# Reading a minibinder's interface with pyridoxamine 5'-phosphate oxidase

The surface that this binder covered on pyridoxamine 5'-phosphate oxidase was made up of a helix near the N-terminus, neighboring strands and several loops, including the C-terminal tail. Charged and nonpolar side chains lay side by side across it.

Here is the target: MTATTTAAPRSRAQRRLDTEHRLAHDVDVWVATASPDGVPYLVPLSFDWDGEALLVSTPADSPTGRNLAATGRARLALGHTRDVSMIDGTVEVLEIDALSRERGDRFAEHTGFDPRTQKNPYRWFRITPHRVQAWREANEIAHRELLRDGRPVT

And here is the starting design, a helical minibinder of 72 residues: MPTLEERLRELLRRHDTGWLVRGAKTAEDVARAARDYAREIEAEGLPLDEFGRSVYDAAVEAAEIYDREEGR

Here is the predicted structure of the unmutated complex.
């Protein structure tokens, strides 16, 4: 490994902007859940960000779907393992027909996937962040928390 | 008619930054969080692309609306 001058860590404000950019523009997110007795599960899902929460969809009987419904909690990872935004969120479970047509259409347009047309019964899961962390592996472990208890860290 | 708080939240939400104020309980708290964010961006001299400008301008506008309507 070659030693070089490392750019300074991003400020919280830059990390917030970068996280907001990912939320607005990325299509997929890693979704970590656990069963009520602690068995972990991790899959990528497509999502659509509405400016306040992430909307995802998965079959109701999938491990992720069951875990989200049973626990109401998820941890999400956006970006790359060395440059990541991590989100802890609380989950509102919605039946597949509970969204307005407009909201479902926006999800389908953003992601390229329409769960409303699938043979398997899907649900919607609206995940609202209450804790957000963002860091690059090289030098950003300090000050990585951006949101705590639903409020910005200053 | 939406309250001042609701109007400020919707402005920030439309510009992808509503998550930073979801814990705020009053229009004043929303405006404060928005102002702090805008001031951090300014103080650090962050280079902004079109997306970042949109977020920054929304934060500034939220604070200015609050000041105009409550700071007489």
């Amino acid at each position: 490994m070659t030693a070089t001058t490392t750019a300074a860590p991003r400020s919280r404000a830059q990390r917030r902007l970068d996280t907001e950019h990912r939320l607005a523009h990325d299509v997929d997110v890693w979704v970590a859940t656990a069963s009520p007795d602690g068995v972990p599960y991790l899959v990528p899902l497509s999502f659509d960000w509405d400016g306040e929460a992430l909307l995802v969809s998965t079959p109701a009987d999938s491990p992720t779907g069951r875990n989200l419904a049973a626990t109401g909690r998820a941890r999400l990872a956006l970006g790359h393992t060395r440059d990541v935004s991590m989100i802890d969120g609380t989950v509102e479970v919605l039946e597949i027909d509970a969204l307005s047509r407009e909201r479902g259409d926006r999800f389908a347009e953003h992601t390229g996937f329409d769960p409303r047309t699938q043979k398997n019964p899907y649900r919607w899961f609206r995940i609202t962040p209450h804790r957000v962390q963002a860091w690059r592996e090289a030098n950003e472990i300090a000050h990585r928390e951006l949101l705590r208890d639903g409020r910005p860290v200053t | 008619m939406p309250t001042l708080e609701e109007r400020l939240r919707e402005l920030l939400r439309r510009h992808d930054t509503g998550w930073l104020v979801r814990g705020a309980k009053t229009a004043e708290d929303v405006a404060r969080a928005a102002r702090d964010y805008a001031r951090e961006i300014e103080a650090e001299g962050l280079p902004l692309d079109e997306f970042g400008r949109s977020v920054y301008d929304a934060a500034v506008e939220a604070a200015e609306i609050y000041d105009r309507e409550e700071g007489r």

The structures were all computed, so every effect on binding that follows is a prediction rather than a measurement. Each mutant was made from, and compared with, the best design up to that point, which we will call the reference. Substitutions always refer to the binder.

## 1. G23→H

We begin in a binder loop, where G23 made backbone hydrogen bonds to target G150 and R151. With histidine there, computed binding went up sharply, and this mutant became the reference. H23 traded those bonds for packing against target R151 and P152, while binder D16 gained a backbone hydrogen bond to target W49. The ring probably covered a part of the tail that glycine could not.

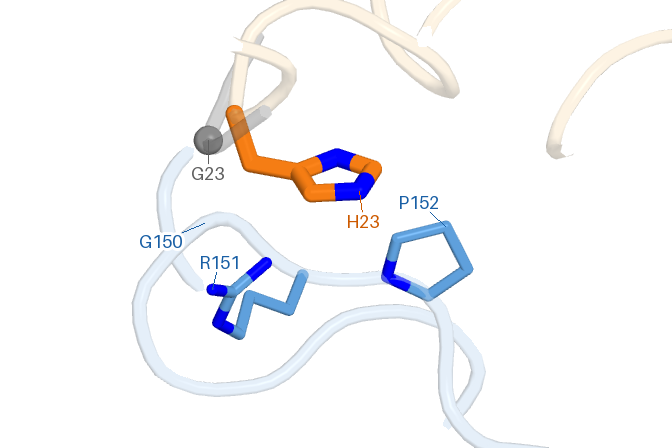
G23→H beside target G150, R151 and P152, with the old residue in gray, the new side chain in orange and target residues in blue. In every panel, a dashed line is a polar contact in that particular model; only those that persist from model to model count as bonds in the text.

## 2. E5→R/D16→G/A38→L

Of these binder residues, only D16 had a steady partner, packing and hydrogen bonding with target W49. The combination ranked worse. G16 kept only the backbone bond, and binder L20 and H23 lost target P152, although H23 reached target G150 and binder R9 formed a salt bridge with target E52. The losses may have outweighed the gains, but we cannot blame any one substitution.

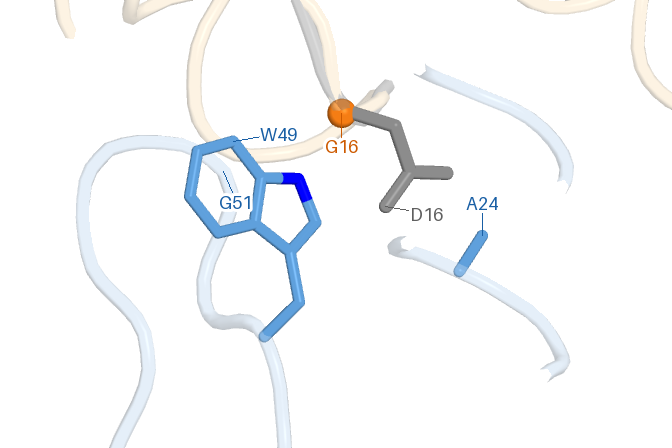
D16→G with target A24, W49 and G51.

## 3. I41→E

In the binder's third helix, I41 rested against target L17. Glutamate was predicted to destabilize the complex severely, and no reliable binding arrangement emerged. Burying a charge against leucine was the likely cost.

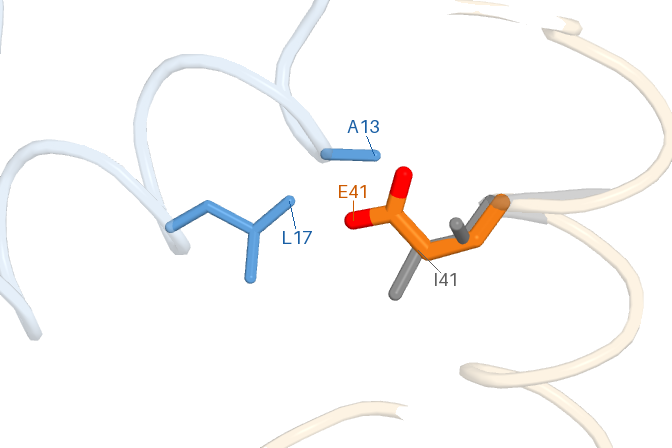
I41→E, laid onto the reference pose, near target A13 and L17.

## 4. L46→S

Nearby, the binder's loop residue L46 lay against target A13 and Q14. The serine mutant ranked far worse. Its position on the target was uncertain, plausibly because a small polar group could not replace leucine's nonpolar surface.

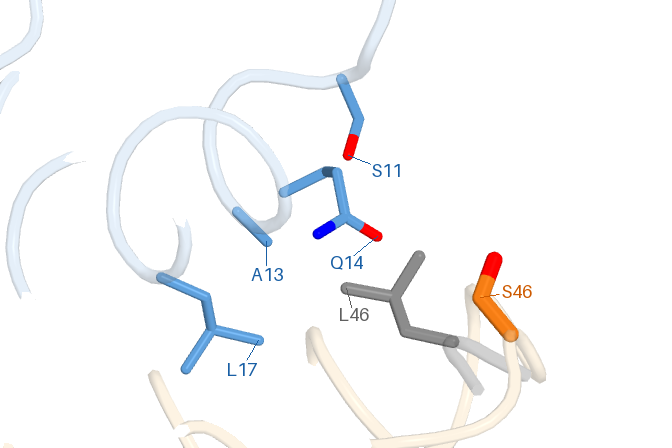
L46→S, overlaid on the reference pose, with target S11, A13, Q14 and L17.

## 5. T17→I

T17, in the binder's second helix, hydrogen bonded to target E20. Computed binding went down with isoleucine. The new side chain still touched E20 but had no hydroxyl to offer it, which probably mattered. Binder I41 and V55 also lost contact with target L17, as did binder H23 with target P152.

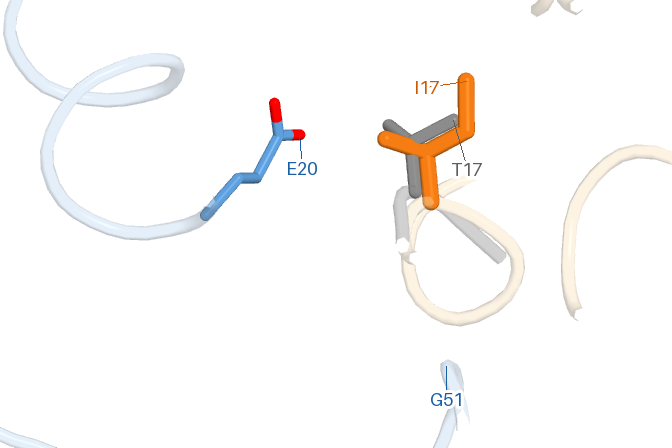
T17→I next to target E20 and G51.

## 6. D16→S/L20→R/Y37→R

Binder D16 contacted target W49, and binder L20 touched target R16 and P152. Binder Y37 lay across target R16, L17 and E20, hydrogen bonding to that glutamate. Replacing all three was computed to be highly unfavorable, and the binding mode was left unresolved. The new arginines may have repelled target R16, though their effects were not isolated.

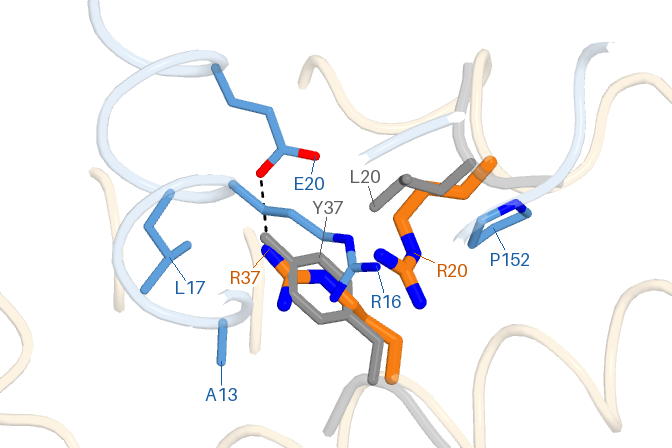
Y37→R and L20→R among target A13, R16, L17, E20 and P152.

## 7. L20→E/Y37→W/L46→A

Here binder L20 and Y37, both neighbors of target R16, changed along with binder L46, which covered target A13 and Q14. This mutant ranked far worse and could not be placed with confidence. A partly buried charge, an oversized ring or a shortened side chain could each have contributed.

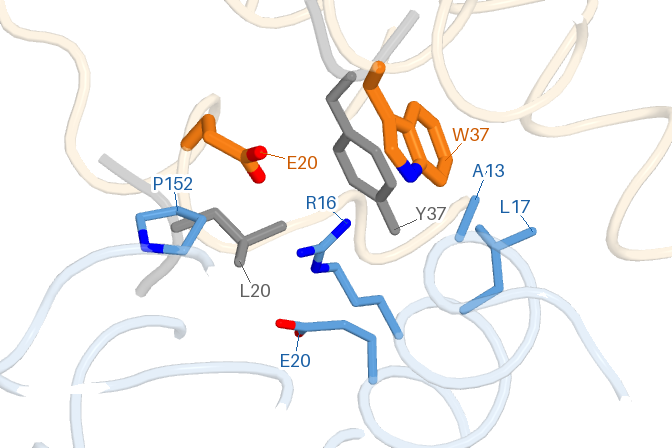
Y37→W and L20→E with target A13, R16, L17, E20 and P152.

## 8. F51→L

Now to the binder's fourth helix, where F51 sat against target E20, H21, A24 and H25. Leucine sent computed binding steeply down, leaving no trustworthy pose to inspect. Being nonpolar was apparently insufficient, and this patch may have needed the broad, flat ring.

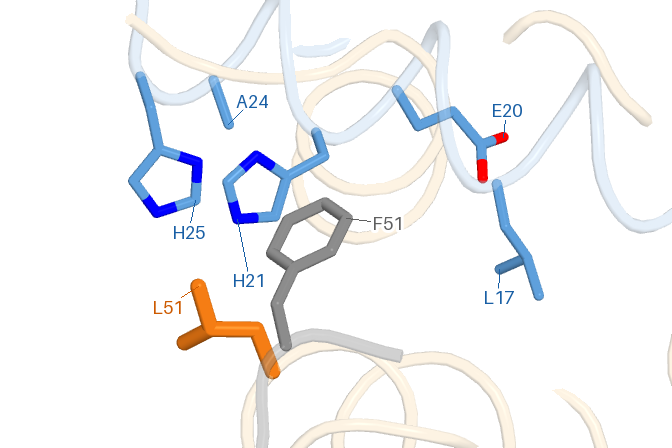
F51→L, superimposed on the reference pose, facing target E20, H21, A24 and H25.

## 9. L46→T

Back at binder L46, threonine replaced the side chain that met target A13 and Q14. The prediction was a large destabilization, with no dependable bound structure. Like serine, threonine is shorter and more polar than leucine, so both results suggested a need for nonpolar reach.

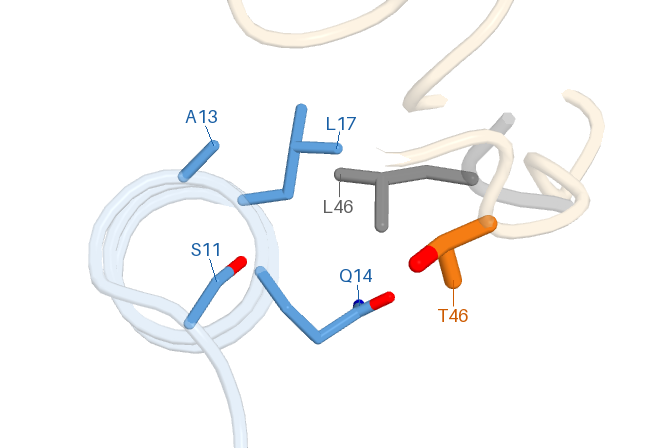
L46→T, placed on the reference pose, beside target S11, A13, Q14 and L17.

## 10. F51→Y

This substitution added just a hydroxyl to binder F51, the ring against target E20, H21, A24 and H25. It ranked far worse, and the binder's placement became uncertain. Perhaps the hydroxyl lacked room or a hydrogen bond partner. Together with the leucine result, this pointed to a close fit around phenylalanine.

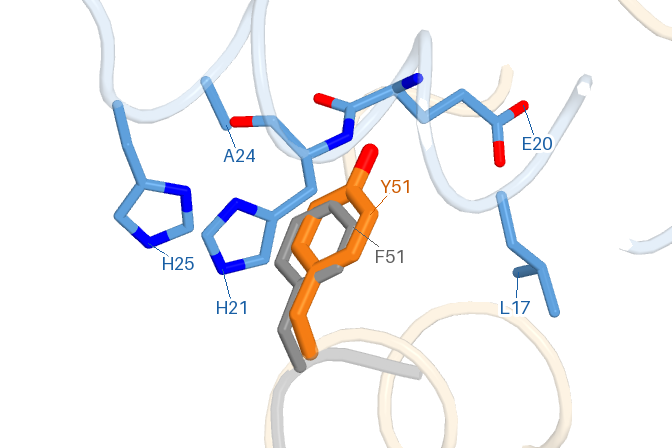
F51→Y, laid onto the reference pose, with target E20, H21, A24 and H25.

## 11. D16→F

The binder's loop residue D16 met target W49 through packing and a backbone hydrogen bond. Phenylalanine was computed to be unfavorable. Yet F16 kept both interactions and also reached target A24, so the contacts did not explain the result.

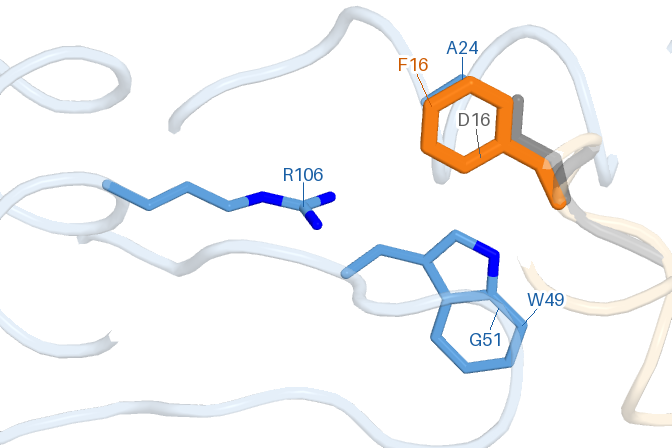
D16→F near target A24, W49, G51 and R106.

## 12. Y37→I

Recall that binder Y37 spanned target R16, L17 and E20 and hydrogen bonded to the last of them. With isoleucine, computed binding fell a long way, and no convincing complex was obtained. A short, branched side chain presumably replaced neither the ring's surface nor its hydroxyl.

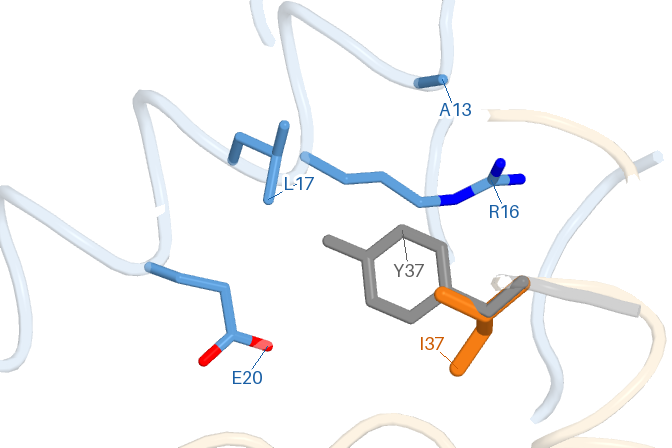
Y37→I opposite target A13, R16, L17 and E20.

## 13. Y37→V

Valine then took the place of the same binder tyrosine over target R16, L17 and E20. It too ranked far worse, without a well-defined pose. Smaller still than isoleucine, it probably left the same gap and cost target E20 the same partner.

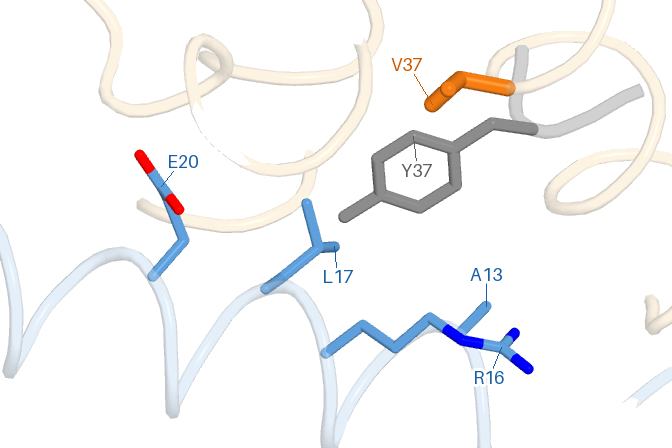
Y37→V alongside target A13, R16, L17 and E20.

## 14. R22→A

R22, in the loop after the binder's second helix, leaned on target T128. Alanine was predicted to stabilize the complex greatly, and it joined G23→H in a new reference.

A22 settled against target E52. Binder H23 moved from target R151 to H130 and G150, and binder D16 exchanged its earlier contacts with target W49 for a side-chain hydrogen bond. Removing a long, charged side chain may have let the whole loop sit more comfortably.

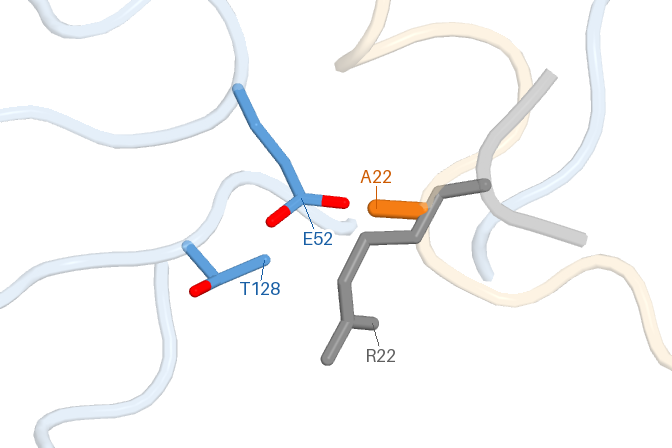
R22→A with target E52 and T128.

## 15. L20→F

From the binder's second helix, L20 reached target R16 and P152. The phenylalanine mutant ranked worse. F20 kept those partners and added target L146 and L147, but binder Y37 and I41 stopped packing against target L17, and binder D16 lost its hydrogen bond to target W49. The larger ring may have gained local contact by nudging the rest of the binder out of place.

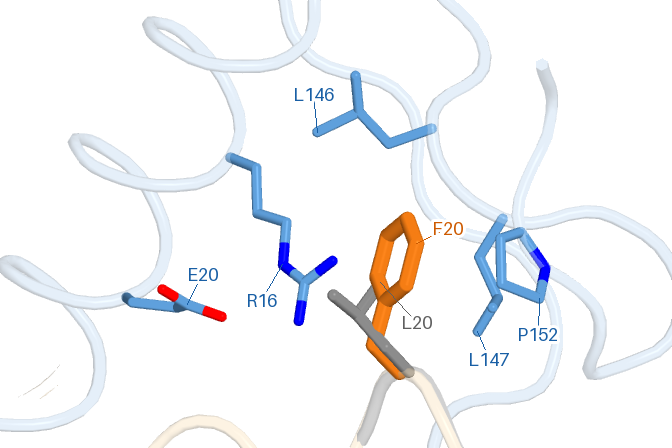
L20→F amid target R16, E20, L146, L147 and P152.

## 16. R13→S

In the binder's first helix, R13 hydrogen bonded to the backbone of target D50 and ran along target G51 and E52. Computed binding dropped sharply with serine. Only the contact with target G51 survived, suggesting that it took arginine's length to span this loop and bond to its backbone.

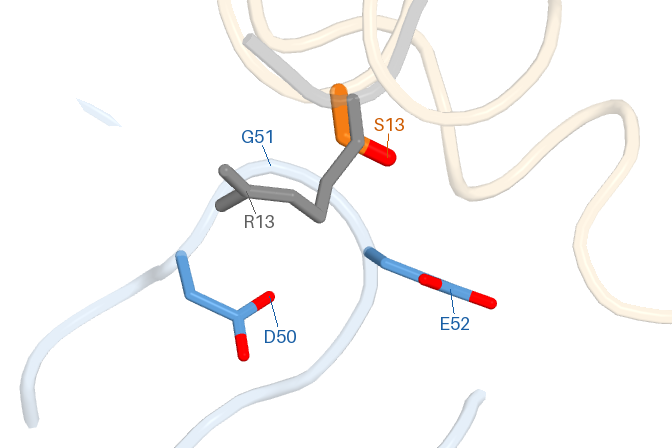
R13→S by target D50, G51 and E52.

## 17. D16→G/Y37→Q/E44→D

All three binder residues made hydrogen bonds: D16 to target W49, E44 to target S11, and Y37 to target E20 and the backbone of target L17, on the helix it packed against. The set was computed to be strongly unfavorable. D44 kept its bond, but G16 and Q37 only grazed the target. Losing the tyrosine seemed a likely cause, given mutants 12 and 13, although this combination could not establish that.

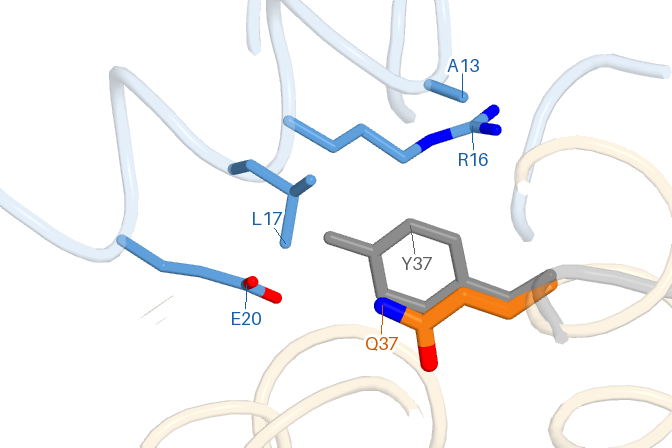
Y37→Q with target A13, R16, L17 and E20.

## 18. E5→R/A43→R/E44→D

Binder E5 and A43 had no lasting contact with the target, while binder E44 bonded to target S11. This mutant ranked better, and all three substitutions passed into the reference.

Neither new arginine engaged the target steadily, and D44 retained the hydrogen bond. The gain in contacts was a salt bridge from binder R9 to target E52, also seen in mutant 2, which shared E5→R. Removing that glutamate may have freed R9 from a partner on its own helix, but none of the three was tested alone.

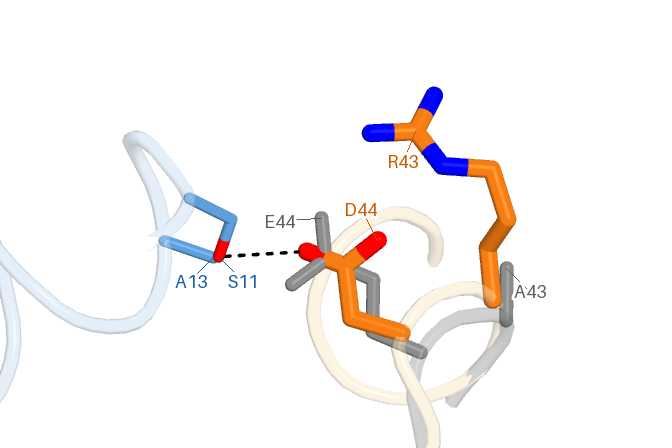
E44→D and A43→R with target S11 and A13.

## 19. G18→L

G18, in the binder's second helix, made a backbone-to-backbone hydrogen bond with target G51. Leucine was predicted to destabilize the complex greatly, and no credible pose was found. The two backbones probably approached too closely to admit a bulky side chain.

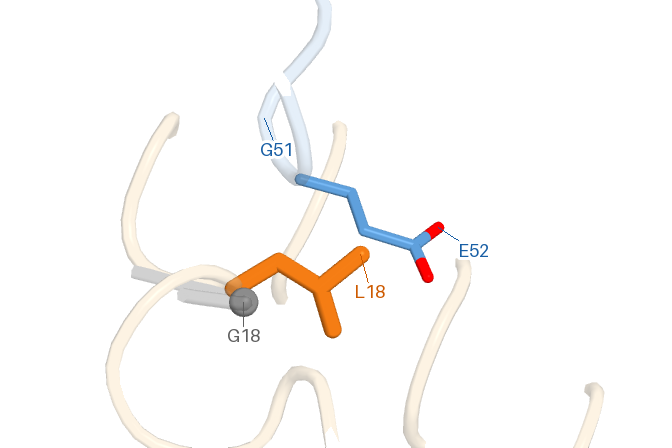
G18→L next to target G51 and E52.

## The resulting design and what the predictions favored

The best design overall was mutant 18, carrying E5→R/R22→A/G23→H/A43→R/E44→D. It ranked far better than the start, and its interface was predicted with confidence.

Here is its sequence: MPTLRERLRELLRRHDTGWLVAHAKTAEDVARAARDYAREIERDGLPLDEFGRSVYDAAVEAAEIYDREEGR

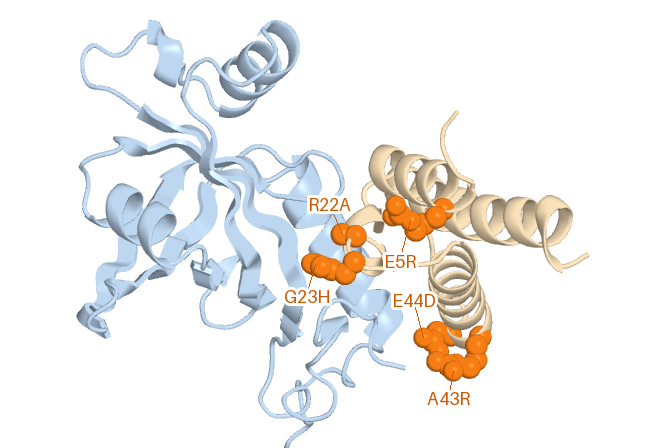
The whole final complex, with the target in pale blue, the binder in pale orange and side chains that differ from the start as orange spheres.

So what did this target want from a binder? Along the target's helix, the predictions favored closely fitted, largely nonpolar side chains: binder I41 on target L17, binder L46 on target A13 and Q14, and binder F51 by target H21, A24 and H25. Binder Y37 supplied both a ring and a hydroxyl, joining binder T17 and the unvaried W19 in hydrogen bonding to target E20.

At the target loop from D50 to E52, they favored a long hydrogen bond donor at binder position 13, glycine at 18 and, more tentatively, a salt bridge from binder R9. The largest predicted gains came within one binder loop, from a small side chain at 22 and a histidine at 23 lying against the target's tail. At binder position 44, either acidic residue reached target S11.

The predictions argued against putting charged or small polar groups at the binder's nonpolar positions 41 and 46, replacing its rings at 37 and 51, and adding bulk at its positions 16, 18 or 20, even where a larger side chain touched more of the target.